# Editing a nanobody against a Knr4/Smi1-like protein

The target was a Knr4/Smi1-like domain-containing protein from Bacteroidota.

Target sequence: MTGQSKARTKEKKERYLASLEYKYFNITKMEKSTIEKINDFFTNNMIAKGTPSNLEEIVHAEKELGIEFDKDYVYFLLNYGGSLIKNKEIYGLHNSELMGEDSIISLTKRFREEESEHLDWLIIGTDYAGNPIGISKEGKVLLQDYDYGELNVLSESFEDYILKALES

Starting nanobody, numbered sequentially rather than by an antibody scheme: EVQLQASGGGLVQAGGSLRLSCAASRSLSGVYGRGWYRQAPGKQRELVASILRSGILEYPDSVKGRFAISRDNAENTVYLQMNSLKPEDTAVYYCNTVYLPPRKFWGQGTQVTVSS

Predicted complex (target, then binder):
Amino acid sequence: MTGQSKARTKEKKERYLASLEYKYFNITKMEKSTIEKINDFFTNNMIAKGTPSNLEEIVHAEKELGIEFDKDYVYFLLNYGGSLIKNKEIYGLHNSELMGEDSIISLTKRFREEESEHLDWLIIGTDYAGNPIGISKEGKVLLQDYDYGELNVLSESFEDYILKALES
Amino acid sequence: EVQLQASGGGLVQAGGSLRLSCAASRSLSGVYGRGWYRQAPGKQRELVASILRSGILEYPDSVKGRFAISRDNAENTVYLQMNSLKPEDTAVYYCNTVYLPPRKFWGQGTQVTVSS
């Protein structure tokens, strides 16, 4: 009885994981050159790199927040986790030791408690003043400046945001 | 709840130096960042220097290389060392403390006047 039960549970998990891999087929549109730059940066700055997430954790975070994550950001989590790129903190589920302990789940929920108009953003970081930086439903990286009430487009994509962080 | 006291402003000749201090009324456990801002008449308040809990420093190009922020956590104090001062640095200087999600506490301003 226990052997058959374990075998069926393993088969259900494997089918679930396969369905996740199919859902995330062609995860990233980032250029190979961008990925090479990220890898080169972390090769020279290993402590700044976080711990990669798995697809199950990411799907859980999506359900917890009610947000479908940007696919380039999902690639970043799967390969790097929450990481520090130069002076930009990019939060994930498992962050580098150089960063705070907030996950994107806790960070996004905390900002939602203060500001309802960011309910469909994924908050991935903050600027020097604590203003939220998030990825919108359209895949843009936005900054909400609370001092002046301005919404700023920092990048048209997560890839562009990463490239800007690497050049900073 | 947190009260910030900024001090060290004054009148100084171009090329001179000043050191500003900003003491907090209590321990700043859990603070995300601390910063210095300035505001000249008719202008928006602008960042001058910030230091995050992680140690990341930020300076605008206008002061980079001339100003340095530092902190003393035991005294709950941040400092702004201002060197090579220019008349364009004339402004009221403010310190702040930032928590996440953003709750900002501002100190009273201190006037810095740089004569030519």
């Amino acid at each position: 009885m226990t052997g058959q039960s374990k075998a069926r549970t393993k088969e259900k998990k494997e089918r679930y994981l396969a369905s996740l891999e199919y859902k995330y087929f062609n995860i990233t549109k980032m250029e190979k050159s961008t990925i090479e730059k990220i890898n080169d940066f972390f090769t020279n700055n290993m402590i700044a790199k976080g711990t990669p997430s798995n697809l199950e954790e990411i799907v859980h975070a999506e359900k917890e927040l009610g947000i479908e994550f940007d696919k380039d950001y999902v690639y970043f989590l799967l390969n790097y986790g929450g990481s520090l790129i130069k002076n930009k903190e990019i939060y994930g589920l498992h962050n580098s030791e150089l960063m705070g302990e907030d996950s994107i789940i806790s960070l996004t929920k905390r900002f939602r408690e203060e500001e309802s108009e960011h309910l469909d953003w994924l908050i991935i970081g903050t600027d020097y003043a604590g203003n939220p930086i998030g990825i919108s439903k359209e895949g843009k990286v936005l900054l909400q400046d609370y001092d002046y009430g301005e919404l700023n487009v920092l990048s048209e994509s997560f890839e562009d945001y990463i490239l800007k962080a690497l050049e900073s | 709840e947190v009260q910030l006291q900024a001090s060290g402003g004054g009148l100084v000749q171009a090329g001179g130096s000043l050191r500003l201090s900003c003491a907090a009324s209590r321990s700043l456990s859990g603070v995300y960042g601390r910063g210095w801002y300035r505001q000249a008449p008719g202008k928006q308040r602008e960042l001058v220097a910030s230091i995050l809990r992680s140690g990341i420093l930020e300076y605008p190009d206008s002061v980079k290389g001339r100003f340095a922020i530092s902190r003393d956590n035991a005294e709950n104090t941040v400092y702004l060392q201002m060197n090579s001062l220019k008349p364009e640095d004339t402004a009221v200087y403010y310190c702040n403390t930032v928590y996440l999600p953003p709750r900002k506490f501002w100190g009273q301003g201190t006037q810095v006047t740089v004569s030519s």

All structures and binding outcomes here were predicted by a model, and none was measured experimentally.

## Y32G/S54K

In the starting design, the first baseline, the binder's Tyr32 in CDR1 lay against target Thr126 and Gly130 and hydrogen-bonded to Thr126 and the Asp127 backbone. Its Ser54 in CDR2 only grazed target Glu89 and Leu98. With glycine and lysine in their places, computed binding went down sharply. The model found no reliable pose, so the loss of the ring could not be separated from the addition of a long, charged side chain.

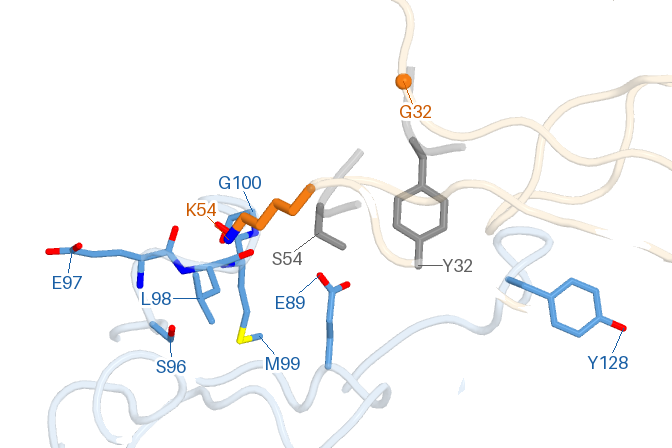
Y32G/S54K near target Glu89, Leu98 and Tyr128, with old side chains in gray, new ones in orange and target residues in blue. Only one of the repeated predictions is pictured each time, with dashes for its possible hydrogen bonds; the description keeps to bonds found in a majority of the models.

## P101A

The binder's Pro101 in CDR3 rested on the target helix bearing Arg110, Phe111 and Glu114. Alanine raised predicted affinity and entered the baseline. The pose shifted, and Ala101 touched target Tyr146 and formed a backbone-to-backbone hydrogen bond with Gly130. The binder's Tyr32 also moved toward target Tyr91 and Asp102. Unlike proline, alanine has a backbone NH and allows more conformations, which may have let the loop settle better.

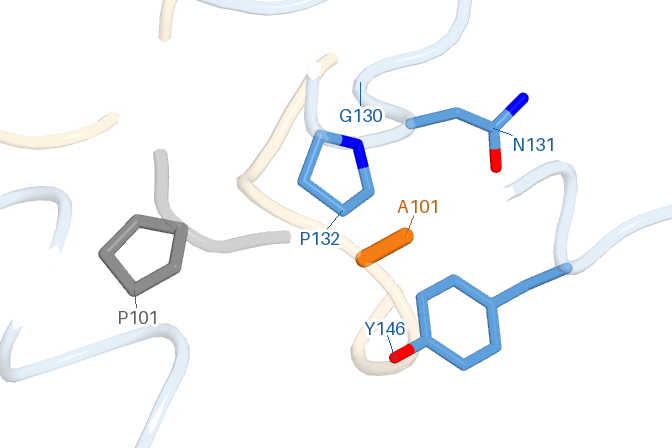
P101A with target Gly130, Asn131, Pro132 and Tyr146.

## V98F/K104R

In CDR3, the binder's Val98 touched target Tyr128 and Ala129, and its Lys104 formed a salt bridge with Asp147. The variant with phenylalanine and arginine was less likely to bind, by the model, and was dropped. Arg104 kept the bridge and Phe98 also reached target Gly130, but the pose moved and the binder's Tyr32 lost target Tyr91 and Asp102. The extra bulk may have displaced the binder.

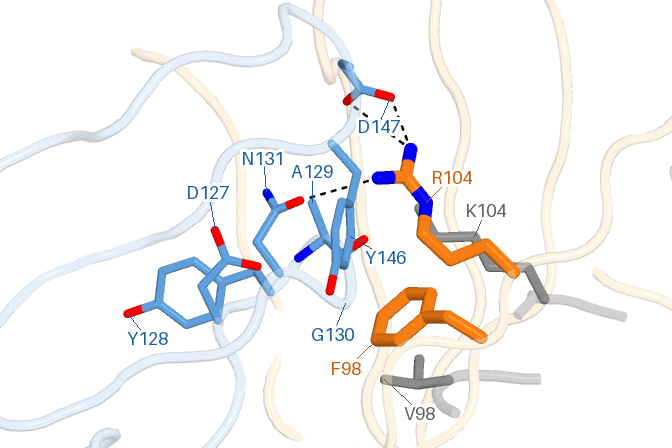
V98F/K104R with target Tyr128, Ala129, Gly130 and Asp147.

## L52R/I56V

In CDR2, the binder's Leu52 lay against target Tyr128 and its Ile56 against Asn87. Changing them to arginine and valine sent computed binding up, and both edits were kept. Arg52 formed a salt bridge with target Glu89, hydrogen-bonded to the side chain and backbone of Thr126, and touched Asp127. Val56 stayed on target Asn87. Arginine plausibly suited this acidic, polar patch, although neither edit was tested alone.

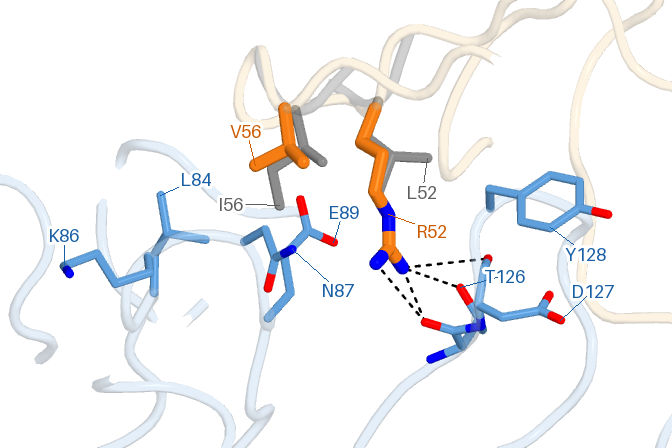
L52R/I56V with target Asn87, Glu89, Thr126 and Asp127.

## R52L/P102R

This variant returned the binder's Arg52, partner of target Glu89 and Thr126, to leucine. It also put arginine in place of CDR3 Pro102, which touched target Glu114 and Tyr146. Predicted affinity fell steeply, and the baseline stood. Arg102 formed salt bridges with target Glu115 and Asp147, but Leu52 only brushed Glu89 and Tyr128. Losing the polar network at position 52 probably outweighed anything gained in CDR3.

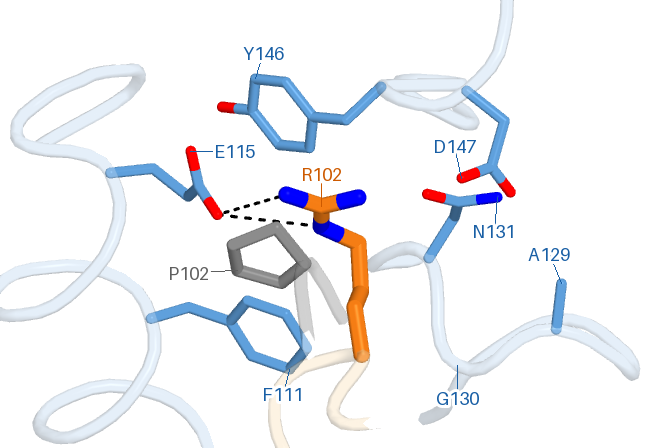
P102R with target Phe111, Glu115, Tyr146 and Asp147.

## R103K

The binder's Arg103 in CDR3 had no lasting contact with the target. Lysine there was expected to hurt and was not adopted. It scarcely reached target Glu114, while the binder's Ser54 lost contacts with target Leu84 and Glu89. The local contacts did not explain this distant effect.

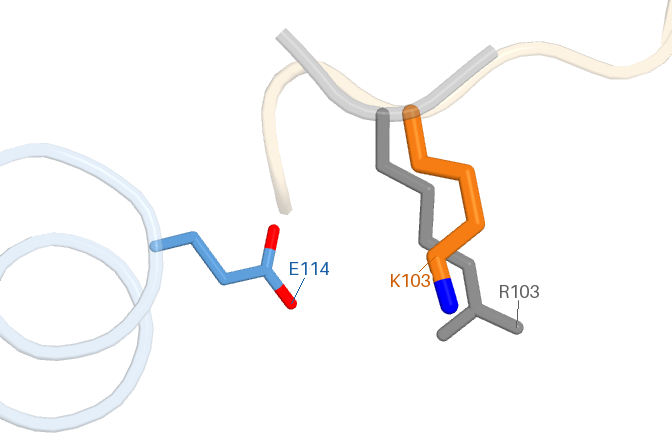
R103K with target Glu114.

## S54A

In the baseline, the binder's Ser54 nestled against target Leu84, Glu89 and Leu98, hydrogen-bonding to Glu89 and, backbone to backbone, to Leu98. Alanine made the design far less likely to bind, by the model. Only packing against target Leu98 survived, and the binder's Arg52 lost its bond to the Thr126 backbone. Since the edit removed just a hydroxyl, that group probably helped hold CDR2 in place.

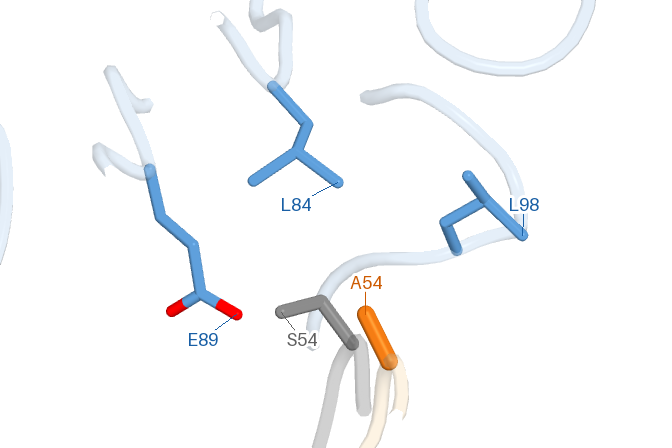
S54A with target Leu84, Glu89 and Leu98.

## S50R/Y99F

The binder's Ser50 in CDR2 lightly touched target Tyr128, and its Tyr99 in CDR3 skimmed Ala129 and Gly130. With arginine and phenylalanine substituted, computed binding dropped heavily. No dependable pose emerged. Arginine may have been too large for the space left by serine, but the effects of the two edits could not be separated.

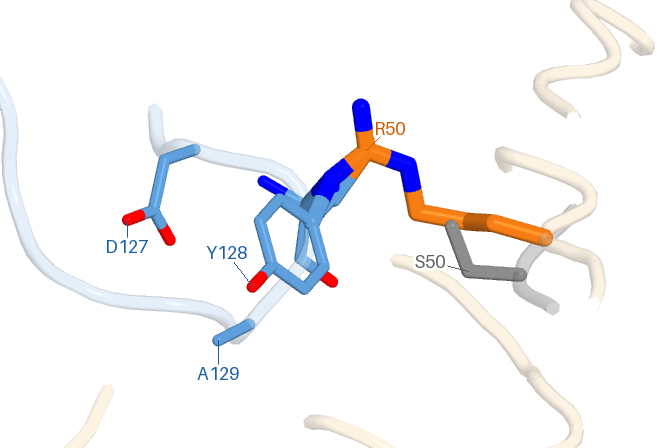
S50R with target Asp127, Tyr128 and Ala129.

## Y32S/L100I

The binder's Tyr32 lay against target Tyr91, Leu107 and Thr126 and hydrogen-bonded to Asp102 and Arg110. Its Leu100 in CDR3 touched target Arg110, Phe111 and Pro132. Serine and isoleucine at these positions were expected to hurt greatly. Ile100 still packed against the target, at Leu107, Arg110 and Thr126, whereas Ser32 hardly reached Thr126. The missing ring was a plausible cause, though isoleucine's different branching may also have mattered.

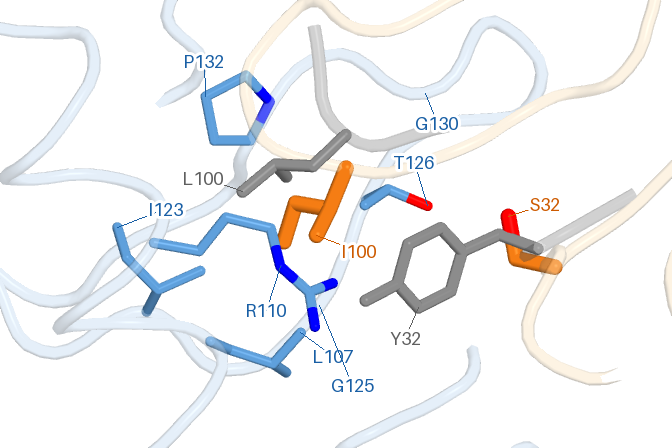
Y32S/L100I with target Leu107, Arg110, Thr126 and Pro132.

## R52F/A101P

Phenylalanine replaced the binder's Arg52, which bonded to target Glu89 and Thr126, and proline replaced its Ala101, which bonded to the Gly130 backbone. Predicted affinity fell a long way, and the model could not place the binder with confidence. Phenylalanine cannot form a salt bridge and proline lacks a backbone NH, so either edit could have been responsible.

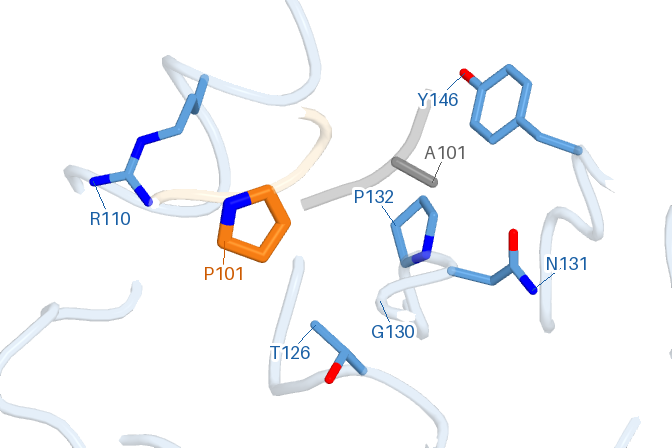
A101P with target Arg110, Gly130, Asn131 and Tyr146.

## P102R/R103K

Two earlier edits were combined, with Arg52 left in place. The binder's Pro102 had touched target Glu114 and Tyr146, while its Arg103 had no stable partner. This variant was more likely to bind, by the model, and became the baseline. Arg102 formed a salt bridge with target Glu115 and lay along Gly130, Asn131 and Tyr146, while Lys103 remained unengaged. Because R103K alone had lowered computed binding, the gain probably came from Arg102. That also pointed to R52L as the liability in R52L/P102R.

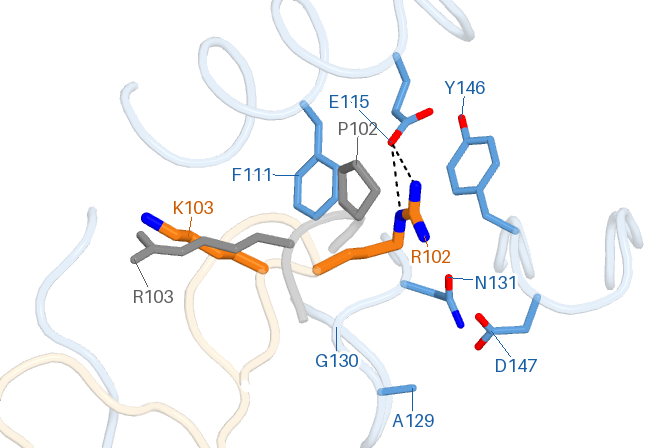
P102R/R103K with target Glu115, Gly130, Asn131 and Tyr146.

## V98Y/K104R

The binder's Val98 now only skirted target Tyr128, Ala129 and Gly130, while its Lys104 touched Ala129 and paired with Asp147. Tyrosine and arginine drove computed binding far down. Tyr98 hydrogen-bonded to the target's Tyr128 backbone, and Arg104 added bonds to Asn131 and the Ala129 backbone. However, the binder's Arg102 lost target Gly130 and Asn131, and its Arg53 lost a salt bridge to target Glu101. As with V98F/K104R, larger side chains seemed to gain local contacts at the expense of others, and neither edit was isolated.

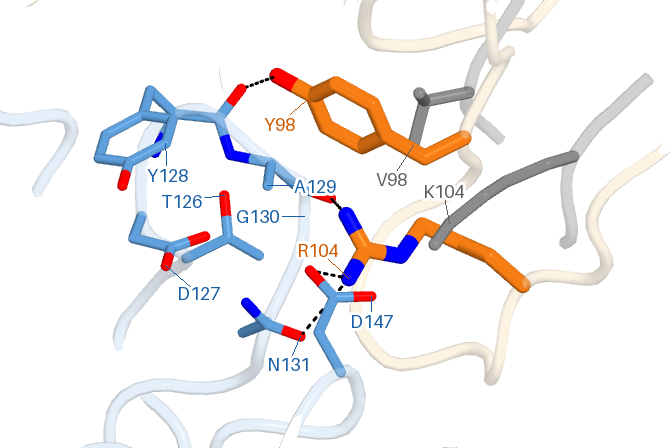
V98Y/K104R with target Tyr128, Ala129, Asn131 and Asp147.

## R52S/R53W

In CDR2, the binder's Arg52 and Arg53 formed salt bridges with target Glu89 and Glu101, respectively. Exchanging them for serine and tryptophan left a design much less likely to bind, by the model. It had no trustworthy pose, plausibly because the loop had lost both positive charges facing an acidic surface.

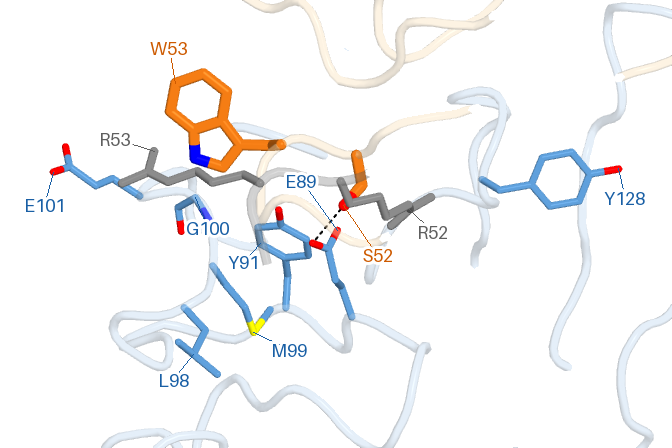
R52S/R53W with target Glu89, Tyr91, Leu98 and Glu101.

## Y32R/R53A

The binder's Tyr32 rested on target Tyr91 and Gly100 and hydrogen-bonded to Asp102, while its Arg53 paired with target Glu101. With arginine at 32 and alanine at 53, predicted affinity fell, and the variant was set aside. Arg32 formed a salt bridge with target Asp102, but Ala53 made only faint contact with Leu98. The new charge pair apparently did not make up for the lost ring packing and the lost bridge together.

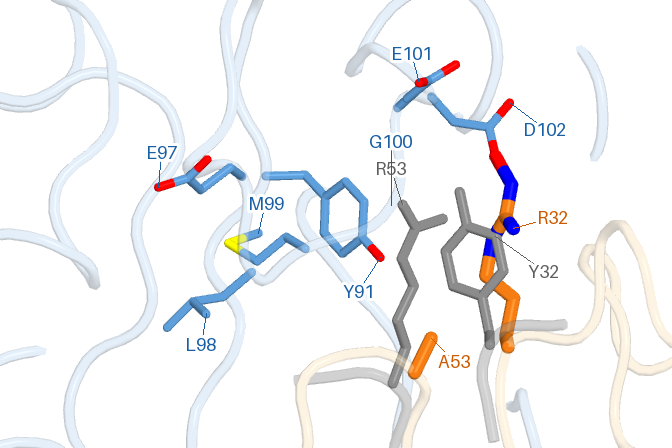
Y32R/R53A with target Tyr91, Leu98, Glu101 and Asp102.

## R52L/L100D

Leucine again replaced the binder's Arg52, partner of target Glu89 and Thr126. Aspartate replaced its Leu100, which lay against target Asp102, Leu107 and Arg110. Computed binding went down severely, with no credible pose. Besides the loss of the Arg52 network, a carboxylate may have been poorly suited to a partly nonpolar site beside target Asp102.

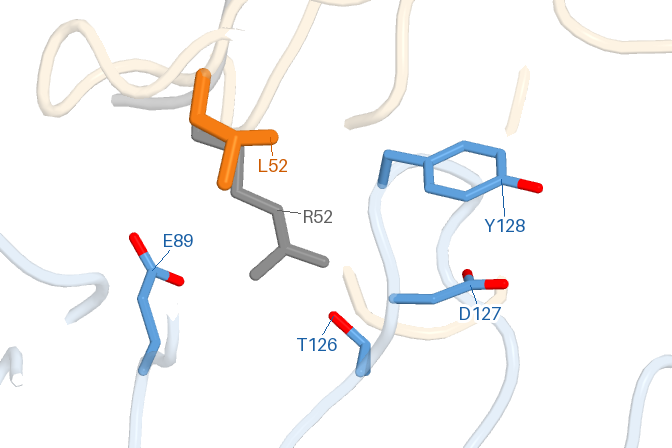
R52L with target Glu89, Thr126, Asp127 and Tyr128.

## L100F

The binder's Leu100, still against target Asp102, Leu107 and Arg110, was changed to phenylalanine. The edit was expected to hurt, so leucine stayed. Phe100 touched target Leu107, Arg110, Phe111 and Thr126, but no longer Asp102. These contacts did not explain the decline, although the rigid ring may have fitted less comfortably.

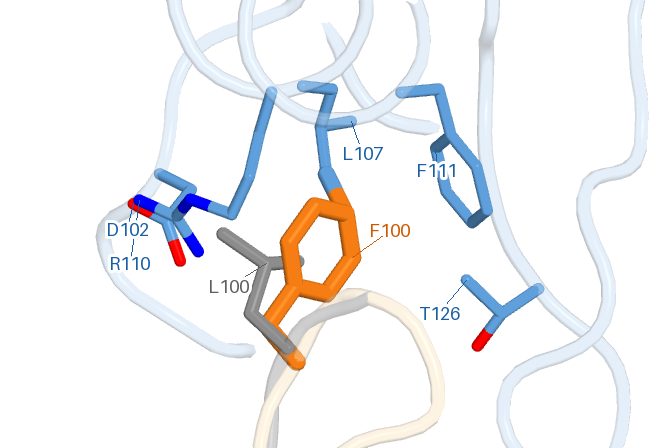
L100F with target Asp102, Leu107, Arg110, Phe111 and Thr126.

## The final design

The best design carried L52R/I56V/P101A/P102R/R103K. Its predicted affinity was far above that of the start, and its interface was modelled with confidence.

Final sequence: EVQLQASGGGLVQAGGSLRLSCAASRSLSGVYGRGWYRQAPGKQRELVASIRRSGVLEYPDSVKGRFAISRDNAENTVYLQMNSLKPEDTAVYYCNTVYLARKKFWGQGTQVTVSS

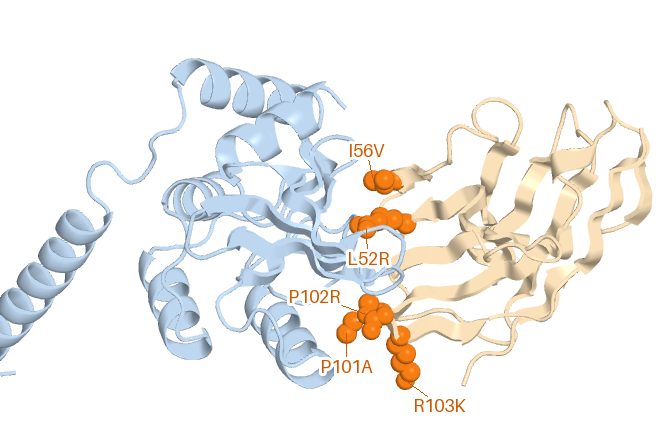
The final complex, with the target in pale blue, the binder in pale orange and side chains that differ from the start as orange spheres.

## What this target wants from a binder

The predictions favored positive charges placed against the target's acidic residues: binder Arg52 at Glu89, Arg53 at Glu101, Arg102 at Glu115 and Lys104 at Asp147. Arg52 also hydrogen-bonded to target Thr126, and every variant that replaced it fared much worse in the model, though always with a second edit. Nearby, binder position 54 called for serine, whose hydroxyl could bond to target Glu89.

Shape mattered as well. The model favored binder Tyr32 for packing on target Tyr91 and bonding to Asp102, Leu100 against the helix bearing Leu107 and Arg110, and alanine over proline at binder position 101. The binder's Leu47 and Glu58 lay against target Tyr128, and its Val56 against Asn87.

The predictions argued against removing the CDR2 arginines or the Ser54 hydroxyl, and against phenylalanine at binder position 100. On the evidence of paired edits only, they also disfavored shrinking Tyr32, putting arginine at 50 or aspartate at 100, and combining an aromatic residue at 98 with Arg104. New contacts did not ensure higher computed binding, especially when established ones were lost elsewhere.